The target is putative pterin-4-alpha-carbinolamine dehydratase 1 from Gloeobacter violaceus.

Target sequence: MNLTEQRCTACRPDAPRVGAAEIAELHPQIPAWRIVEIEGTPRLERQFRLRDFREAIAFTVRVGEEAEAEGHHPALLTEWGSVKVSWWTHAIAGLHRNDFVMAAKTDAIAAQVGAV

Starting antibody Fv, numbered sequentially along each chain: VH: EVQLLESGGGLVQPGGSLRLSCAASGFTISDYLTSWVRQAPGKGLEWVSSISAKEGSTYYADSVKGRFTISRDNSKNTLYLQMNSLRAEDTAVYYCARPSFGLLEGFNPFHVWGQGTTVTVSS VL: QAVLTQPASLSASPGASASLTCTLRSGINVGYKEIYWYQQKPGSPPQYLLRYLLEVVKQQGSGVPSRFSGSKDASANAGILLISGLQSEDEADYYCMIIHALTFVFGGGTKLTVL

Computed backbone of the complex, before any changes:
Amino acid sequence: MNLTEQRCTACRPDAPRVGAAEIAELHPQIPAWRIVEIEGTPRLERQFRLRDFREAIAFTVRVGEEAEAEGHHPALLTEWGSVKVSWWTHAIAGLHRNDFVMAAKTDAIAAQVGAV
Amino acid sequence: EVQLLESGGGLVQPGGSLRLSCAASGFTISDYLTSWVRQAPGKGLEWVSSISAKEGSTYYADSVKGRFTISRDNSKNTLYLQMNSLRAEDTAVYYCARPSFGLLEGFNPFHVWGQGTTVTVSS
Amino acid sequence: QAVLTQPASLSASPGASASLTCTLRSGINVGYKEIYWYQQKPGSPPQYLLRYLLEVVKQQGSGVPSRFSGSKDASANAGILLISGLQSEDEADYYCMIIHALTFVFGGGTKLTVL
């Protein structure tokens, strides 16, 4: 199932985290993303390269707009020529299918604005 | 010299199929998001489809989803658009396009354009 | 509901200014959208002019004269292409474009006539 064509769904606090089998199914669609653990919480993380700070800000705004449209929000660290994007689901302190959906949409946005 | 050259346009009946090609020179096609944009006679521009760099993720306008397939052949440095179930409203000049990339150019997703190839869907 | 609406035509005199609008559909906030502008002359493919998100986040296309500029009118929910000091070669079709919902969306275009 193509992740970019999916929508985020409501995540109840008791929703299960994605398991190893589901990660193995989903991760090949977002192969540039790493699963990292920060303060006990697994996150999907990718750093994007942009030409300068103006481009980094523009990319940040575009990701933020998509986050608002889906009701699911990332951490965004914007620096000169770089934006690091992290997705995780606060309600379950870990990874939900929504995070994979948003990572795929982030990759689509990056392609559209020339972020690598 | 960066160039794009479309071919494969022609006259086709409604319900028919056609495959467009876009030969790239001066750059490696898989390094860029590449796109098809069309323009009906006397009308404006409409984005049709894109394929992303490297991974080859594909994106389609709602008007063509399920009927058109974008692809590329990296060994031939060529972008394709397979168009099936053609309708009269698909009549247009079809351009392929590539974004800017380089220190001297500002980014935009449609910087290098081909000359276009004409598709006419008519009974 | 069209995502972007542009007036079909606009006329202005040489040396004057033309203000070309690109109105976004209700529910899409122009403040968050980067507006790209393209020029197309008869028989030619479009050419990139400029893009505008904010005054501090904007970019002029290579070789595009400074008399072309972008801005926004928040109260009208619109992007603006301003062309000052109009010259006869500015007679062309002008398209705005945004990236929205993972698609590229063009406006219908404005035919600018310089009389």
């Amino acid at each position: 199932m193509n992740l970019t064509e999916q929508r985020c769904t409501a995540c109840r606090p008791d929703a299960p985290r994605v398991g190893a089998a589901e990660i193995a199914e989903l991760h090949p669609q977002i192969p540039a993303w790493r699963i990292v653990e920060i303060e006990g919480t697994p996150r999907l993380e990718r750093q994007f390269r942009l030409r300068d700070f103006r481009e980094a800000i523009a990319f940040t705004v575009r990701v933020g707009e998509e986050a608002e449209a889906e009701g699911h929000h990332p951490a965004l660290l914007t620096e000169w020529g770089s934006v690091k994007v992290s997705w995780w689901t606060h309600a379950i302190a870990g990874l939900h299918r929504n995070d994979f959906v948003m990572a795929a949409k982030t990759d689509a946005i990056a392609a559209q604005v020339g972020a690598v | 010299e960066v160039q794009l050259l479309e071919s494969g346009g022609g006259l086709v009946q409604p319900g028919g199929s056609l495959r467009l090609s876009c030969a790239a020179s001066g750059f490696t096609i898989s390094d860029y998001l590449t796109s098809w944009v069309r323009q009906a006679p006397g009308k404006g521009l409409e984005w049709v489809s894109s394929i992303s760099a490297k991974e080859g993720s594909t994106y389609y306008a709602d008007s063509v989803k399920g009927r058109f397939t974008i692809s590329r052949d990296n060994s031939k440095n060529t972008l394709y658009l397979q168009m099936n179930s053609l309708r009269a409203e698909d009549t247009a000049v079809y351009y392929c396009a590539r974004p800017s990339f380089g220190l001297l150019e500002g980014f935009n997703p449609f910087h290098v354009w081909g000359q276009g190839t004409t598709v006419t869907v008519s009974s | 509901q069209a995502v972007l609406t542009q007036p079909a035509s606009l006329s202005a005199s040489p040396g004057a200014s033309a203000s070309l609008t690109c109105t976004l559909r209700s529910g899409i906030n122009v403040g968050y959208k980067e507006i790209y502008w393209y020029q197309q002359k008869p028989g030619s493919p479009p050419q990139y002019l400029l893009r505008y998100l904010l005054e501090v986040v904007k970019q002029q296309g290579s070789g595009v004269p400074s008399r072309f500029s972008g801005s926004k009118d928040a109260s009208a929910n619109a992007g603006i292409l301003l062309i000052s000091g109009l010259q006869s070669e500015d007679e062309a079709d002008y398209y705005c474009m945004i990236i929205h919902a993972l698609t590229f969306v063009f406006g219908g275009g404005t035919k600018l006539t310089v009389l």

All structures and binding effects described here are computed predictions, not laboratory measurements.

The first design swaps heavy-chain phenylalanine 107 to leucine. In CDR-H3, the phenylalanine lies against target Gln112, Val113 and Gly114. At first pass, the swap seems neutral for predicted binding, and the starting design remains the parent. Leucine keeps target Val113 and trades the other contacts for packing against target Glu55, which may offset the loss.

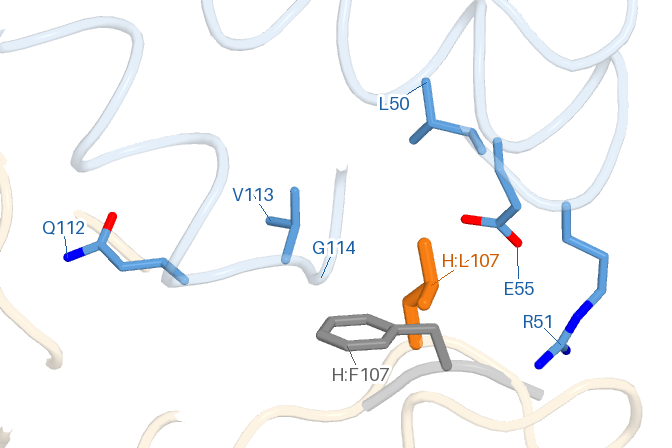
Heavy-chain phenylalanine 107 to leucine near target Glu55 and Gln112 to Gly114, with the old side chain gray, the new one orange and target residues blue. Each close-up shows one of several predicted models, with close polar atoms joined by dashes; the text follows the consensus of the predictions, so the two can differ.

The next swap is heavy-chain glycine 102 to proline, also in CDR-H3, where glycine makes a backbone hydrogen bond to target Arg51. In silico, this should raise affinity, and the design becomes the parent. Proline gives up that bond and rests on target Gly114, while heavy-chain Leu103 gains contact with target Leu50 and Val116. Proline restricts the backbone, so it may hold the loop in a shape that presents its hydrophobic neighbor to the target.

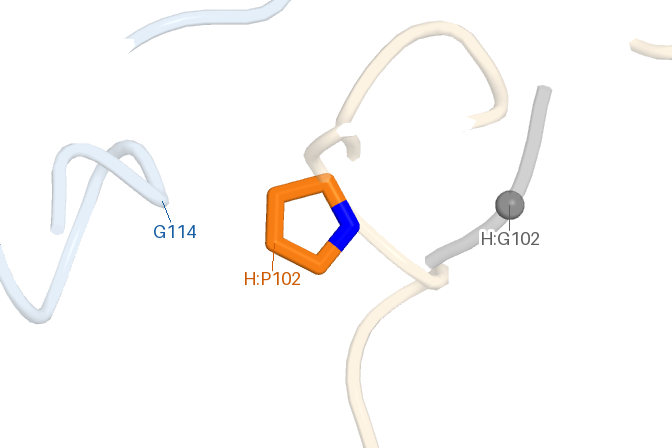
Heavy-chain glycine 102 to proline beside target Gly114, with the old binder laid onto the new pose.

Heavy-chain tyrosine 59 to lysine comes together with light-chain leucine 53 to glycine. The CDR-H2 tyrosine touches target Ala108, and the CDR-L2 leucine covers target Ala58 and Val61. For this pair, predicted binding is far lower, and the parent stands. The model cannot place the antibody reliably, so there are no new contacts to read. Both swaps probably remove packing from small nonpolar residues on the target's helices, but their effects cannot be separated.

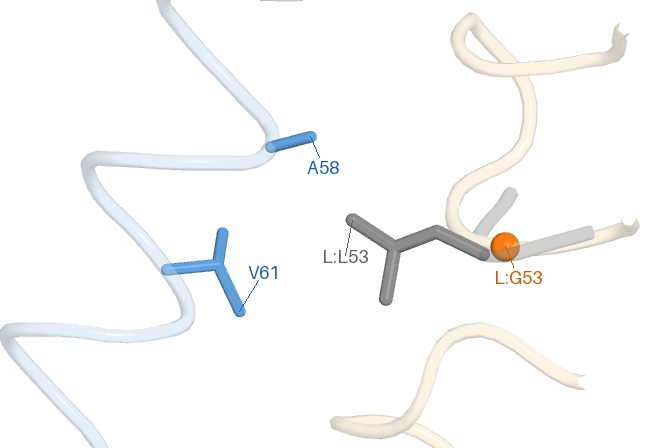
Light-chain leucine 53 to glycine, with target Ala58 and Val61.

Another design swaps heavy-chain phenylalanine 107 to methionine. In this parent, the phenylalanine meets target Gln112, Val113 and Gly114 and makes a backbone hydrogen bond to target Glu55. The computed verdict is poorer binding, and the swap is dropped. Methionine retains only target Val113. Unlike leucine, this flexible side chain finds no replacement packing, which may explain the difference.

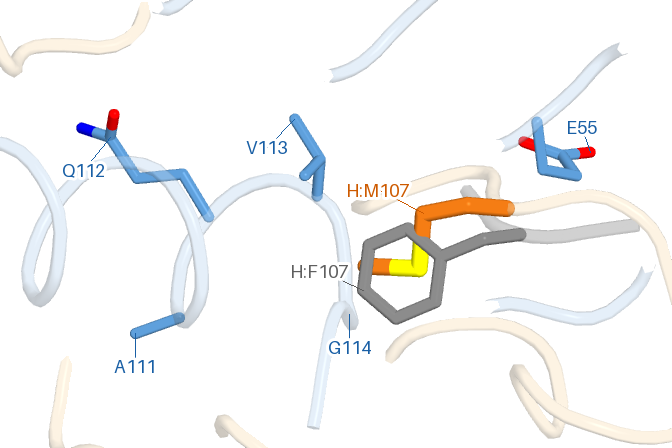
Heavy-chain phenylalanine 107 to methionine, with target Glu55 and Ala111 to Gly114.

Heavy-chain phenylalanine 107 to glutamine is paired with light-chain leucine 102 to valine. The phenylalanine has the contacts just described, while the CDR-L3 leucine lies along target Lys105, Ala108 and Ile109, with a backbone hydrogen bond to target Gln112. The variant gives a large predicted affinity loss and is set aside. No dependable bound arrangement emerges. Glutamine is polar and valine has less reach than leucine, so either could weaken hydrophobic packing.

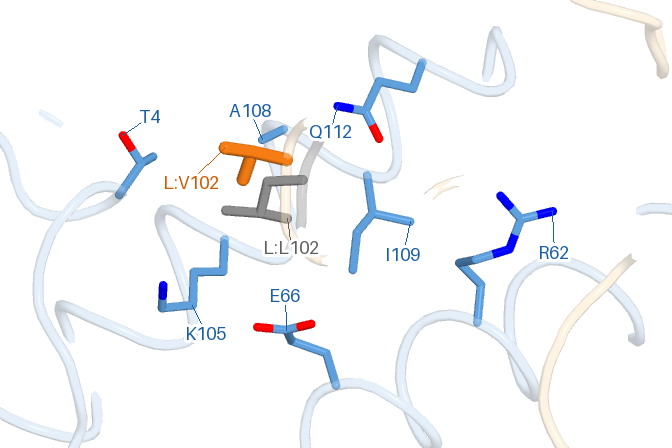
Light-chain leucine 102 to valine, near target Lys105, Ala108, Ile109 and Gln112.

In CDR-L2, light-chain valine 56 to phenylalanine changes a residue that makes a backbone hydrogen bond to target Arg54. Modelled against the target, the variant gains affinity and becomes the parent. Phenylalanine keeps the same bond and shows no new contact in this design, so the contacts do not explain the gain.

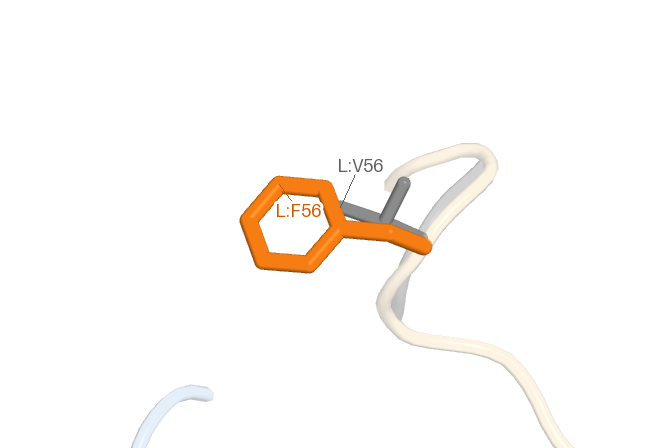
Light-chain valine 56 to phenylalanine, with no target residue close enough to be drawn.

Light-chain isoleucine 99 to phenylalanine enlarges a CDR-L3 residue that sits against target Arg62 and Gln112. On a first reading of the prediction, the swap seems to hurt binding, so the parent is kept. The ring touches target Ile109 and Gln112. Heavy-chain Leu33 shifts from target Ala111 to Gln112, which heavy-chain Tyr59 also reaches, and light-chain Glu34 forms a salt bridge with target Arg62. However, heavy-chain Leu103 loses target Arg49 and Leu50. Accommodating the ring may therefore cost packing elsewhere.

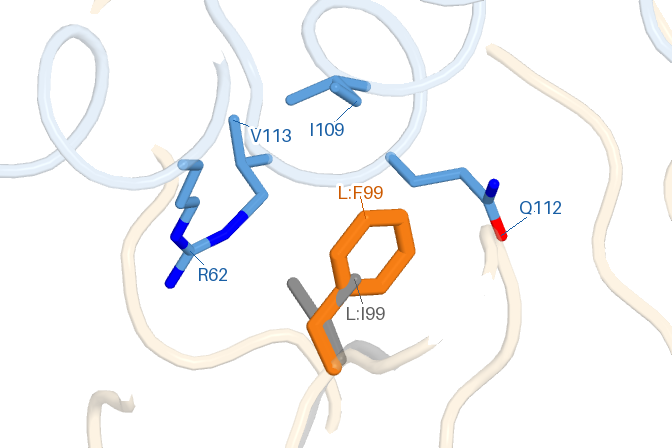
Light-chain isoleucine 99 to phenylalanine, among target Arg62, Ile109, Gln112 and Val113.

The following design combines light-chain isoleucine 99 to phenylalanine with light-chain alanine 101 to arginine. The isoleucine contacts target Arg62 and Gln112, whereas the alanine only grazes target Arg62 and Glu66. By computation, the pair should leave affinity about the same, and the parent stays. The ring meets target Ile109, Gln112 and Val113. Arginine touches target Ala69 and forms salt bridges with target Glu66 and Glu70, though it approaches the positive target Arg7. Heavy-chain Leu103 keeps its contacts. Arginine appears to offset the ring's cost, perhaps through these bridges or the preserved packing.

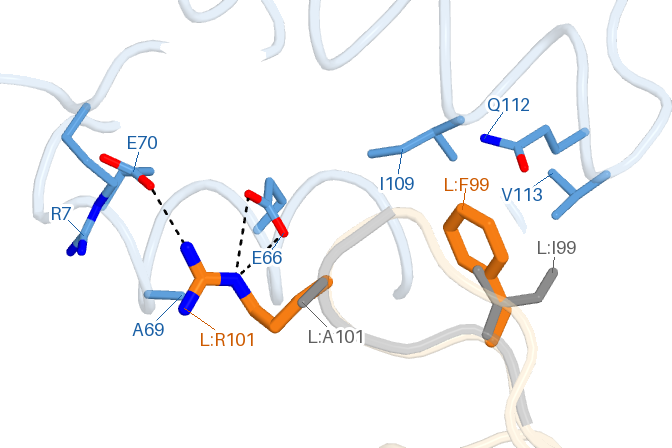
Light-chain isoleucine 99 to phenylalanine and alanine 101 to arginine, near target Arg7, Glu66, Glu70, Ile109 and Gln112.

Heavy-chain glutamate 105 to aspartate shortens a CDR-H3 residue that lightly brushes target Arg51 and Glu55. For this swap, expected binding is lower, and glutamate is retained. Aspartate keeps only a marginal contact with target Arg51. Since the charge is unchanged, reach or loop shape may matter, but such faint contacts do not settle the cause.

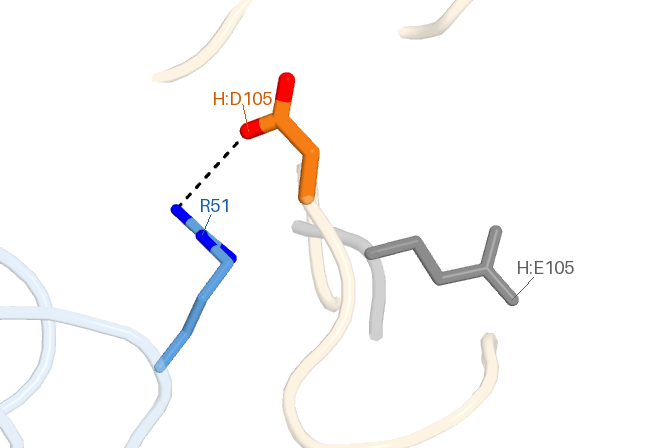
Heavy-chain glutamate 105 to aspartate, beside target Arg51.

Light-chain alanine 101 to arginine is then tried alone, replacing the small CDR-L3 residue at the fringe of target Arg62 and Glu66. On balance, predicted binding is essentially unaffected, and the swap is not carried forward. Arginine again bridges to target Glu66 and Glu70, and light-chain Tyr32 gains contact with target Glu65. Yet the arginine lies near target Arg7 and Lys105, and heavy-chain Phe107 loses its bond to target Glu55. These gains and costs plausibly cancel.

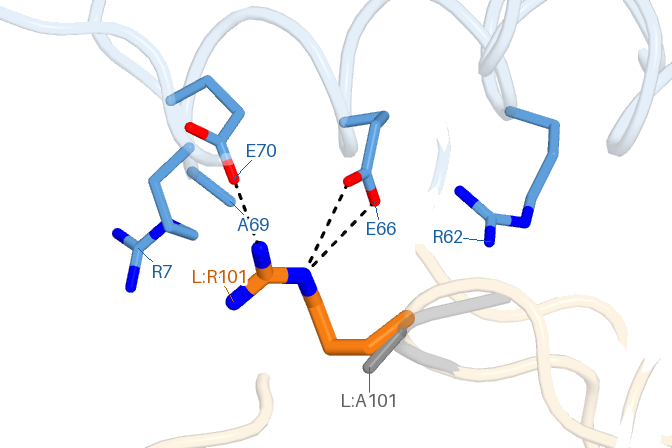
Light-chain alanine 101 to arginine, with target Arg7, Arg62, Glu66, Ala69 and Glu70.

Light-chain leucine 102 to glutamate puts a charge where leucine covers target Lys105, Ala108 and Ile109 and makes a backbone hydrogen bond to target Gln112. This variant leads to a large loss of predicted affinity and is discarded. Glutamate keeps the bond and adds a salt bridge with target Lys105, but it loses target Ile109 and sits near the negative target Glu66. The bridge probably cannot repay the lost hydrophobic contact and the repulsion.

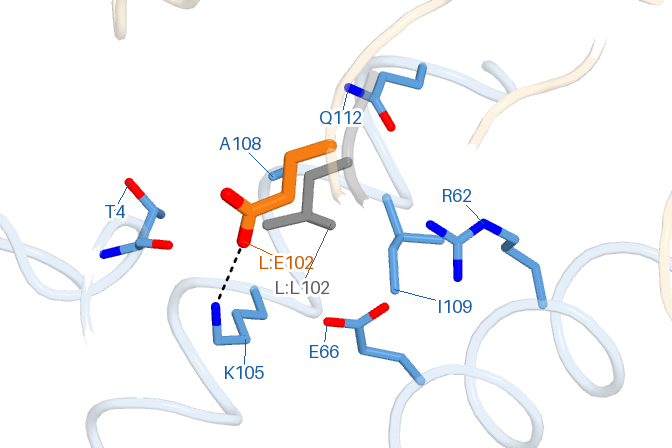
Light-chain leucine 102 to glutamate, near target Glu66, Lys105, Ala108 and Ile109.

Light-chain alanine 101 to serine adds a hydroxyl to a residue that scarcely reaches target Arg62 and Glu66. Assessed against the target, the variant shows about the same computed affinity, and the parent continues. Serine makes the same glancing contacts, suggesting that a small side chain contributes little here.

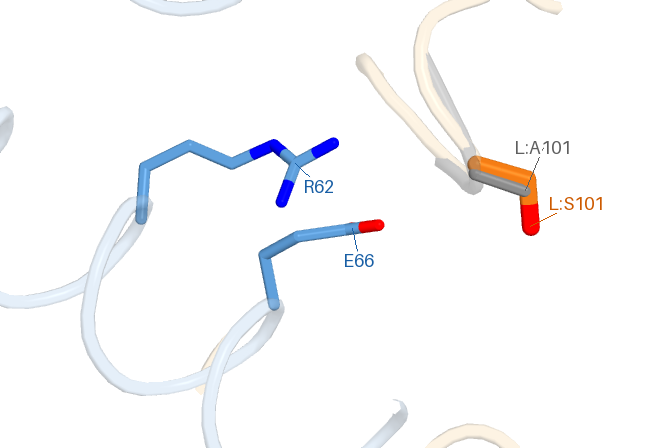
Light-chain alanine 101 to serine, with target Arg62 and Glu66.

Heavy-chain glutamate 55 to alanine removes a CDR-H2 charge that has no consistent contact with the target. At a glance, the swap seems neutral in the model, and the parent is unchanged. Alanine also finds no lasting partner, so this position probably lies outside the working interface.

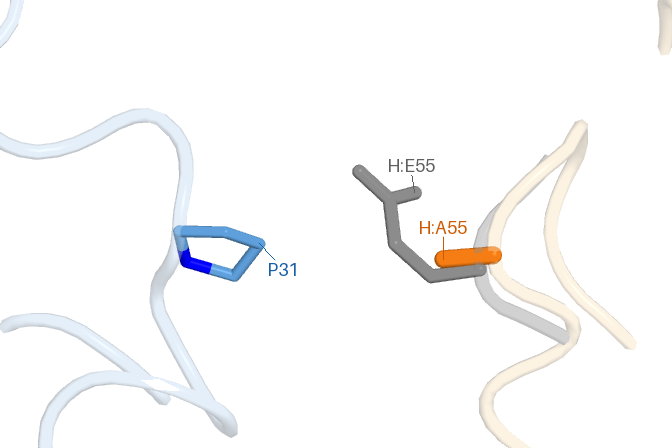
Heavy-chain glutamate 55 to alanine, with target Pro31.

Light-chain glutamate 34 to valine accompanies light-chain phenylalanine 104 to tyrosine. The CDR-L1 glutamate just skims target Ala58, and the CDR-L3 phenylalanine presses on target Gln112. In silico, the pair should lower affinity sharply, and neither swap is kept. The complex is too uncertain to show new contacts. Losing a negative charge near target Arg62 or crowding a hydroxyl into the interface could be responsible, but neither swap is tested alone.

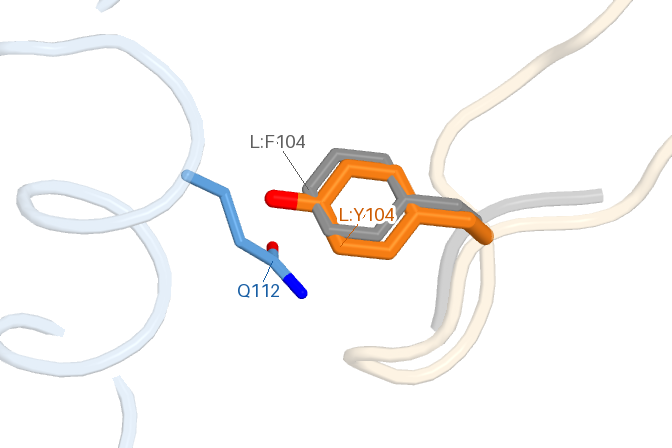
Light-chain phenylalanine 104 to tyrosine, beside target Gln112.

Heavy-chain leucine 103 to glutamate alters the CDR-H3 residue that nestles against target Arg49, Leu50 and Val116. For this design, modelled binding is lower, so leucine stays. Glutamate loses that packing and only brushes target Arg51. Despite the nearby arginines, this patch appears to prefer a nonpolar partner.

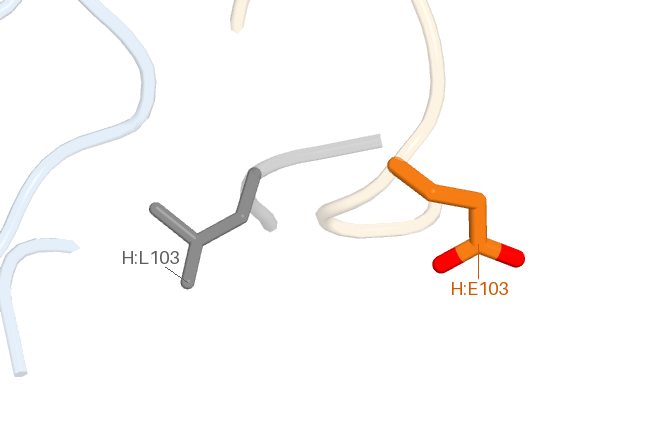
Heavy-chain leucine 103 to glutamate, with the old binder laid onto the new pose and no target residue near enough to draw.

Heavy-chain proline 99 to aspartate is combined with light-chain isoleucine 99 to phenylalanine. The CDR-H3 proline has no stable target contact, while the isoleucine rests on target Arg62 and Gln112. The overall prediction is improved binding, and both swaps enter the parent. Aspartate grazes target Gln112, and the ring meets target Ile109 and Gln112. Heavy-chain Leu33 moves from target Ala111 to Gln112, heavy-chain Tyr59 gains both, and heavy-chain Phe107 releases target Gly114. Light-chain Lys33 also no longer sits near the like charge of target Arg62. Because the ring alone is unfavorable in the same parent, aspartate makes the difference in this pairing, perhaps by letting CDR-H3 adjust. Its effect without the ring is unknown.

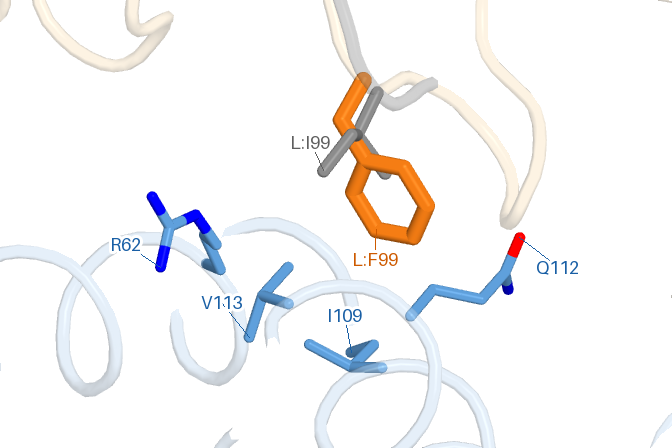
Light-chain isoleucine 99 to phenylalanine, with target Arg62, Ile109, Gln112 and Val113.

Heavy-chain glutamate 105 to tyrosine comes with heavy-chain phenylalanine 107 to isoleucine. The old residues make backbone hydrogen bonds to target Arg51 and Glu55, respectively, and the phenylalanine contacts target Arg62, Gln112 and Val113. The variant yields a large predicted affinity loss, and the parent stands. Tyrosine leans on target Arg51, and isoleucine touches target Arg62, Val113 and Gly114. Both hydrogen bonds disappear, heavy-chain Pro102 loses target Gly114, and heavy-chain Leu103 loses target Leu50. The whole loop probably sits less well, though neither swap can be singled out.

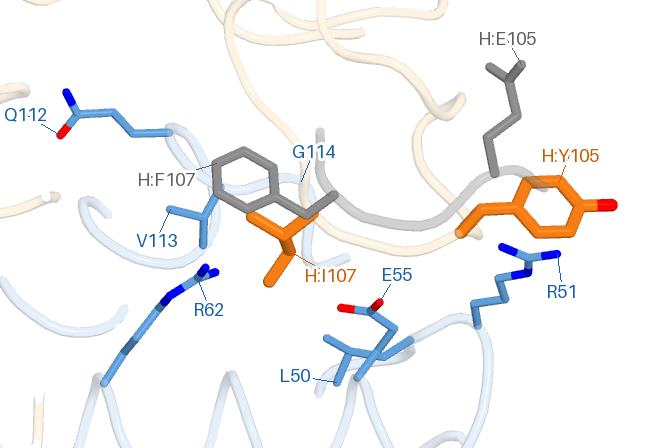
Heavy-chain glutamate 105 to tyrosine and phenylalanine 107 to isoleucine, near target Arg51, Glu55, Arg62 and Gln112 to Gly114.

The best design in the series carries heavy-chain proline 99 to aspartate and glycine 102 to proline, with light-chain valine 56 to phenylalanine and isoleucine 99 to phenylalanine. It is predicted to bind far better than the start, with a confidently modelled interface.

Final sequences: VH: EVQLLESGGGLVQPGGSLRLSCAASGFTISDYLTSWVRQAPGKGLEWVSSISAKEGSTYYADSVKGRFTISRDNSKNTLYLQMNSLRAEDTAVYYCARDSFPLLEGFNPFHVWGQGTTVTVSS VL: QAVLTQPASLSASPGASASLTCTLRSGINVGYKEIYWYQQKPGSPPQYLLRYLLEFVKQQGSGVPSRFSGSKDASANAGILLISGLQSEDEADYYCMIFHALTFVFGGGTKLTVL

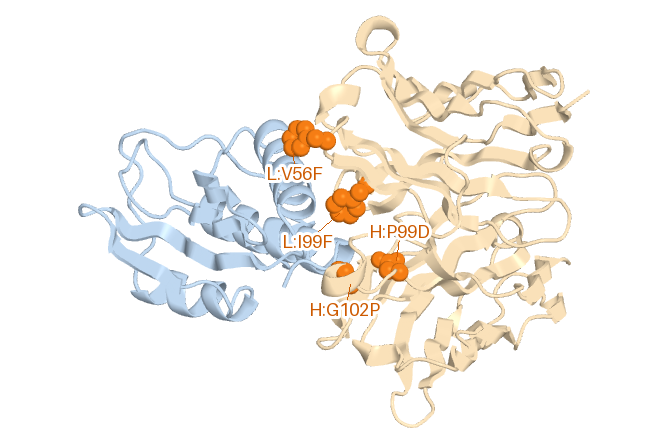
The whole final complex, with the target pale blue, the binder pale orange and side chains that differ from the start as orange spheres.

For this target, the predictions favor nonpolar and aromatic cover over its helices. Target Ala108 to Val113, especially Gln112, receives heavy-chain Leu33, Tyr59 and Phe107 and light-chain Phe99, Leu102 and Phe104. Light-chain Phe99 brings a predicted gain over the parent only alongside heavy-chain Asp99, and leucine is the only replacement seen to be tolerated at heavy-chain 107. Target Ile57, Ala58 and Val61 take the hydrophobic light-chain Leu53, Phe56 and Val57. Against the target's loops, the preference is for proline at heavy-chain 102 and leucine at 103.

Polar contacts complete the modelled interface. Light-chain Lys33, Glu34 and Arg51 form salt bridges with target Glu65, Arg62 and Glu55, respectively, and backbone hydrogen bonds reach target Arg51, Arg54, Glu55 and Gln112. The predictions disfavor glutamate at heavy-chain 103 or light-chain 102, aspartate at heavy-chain 105 and methionine at heavy-chain 107. Added salt bridges bring no expected gain on their own when they also place like charges together or displace hydrophobic packing.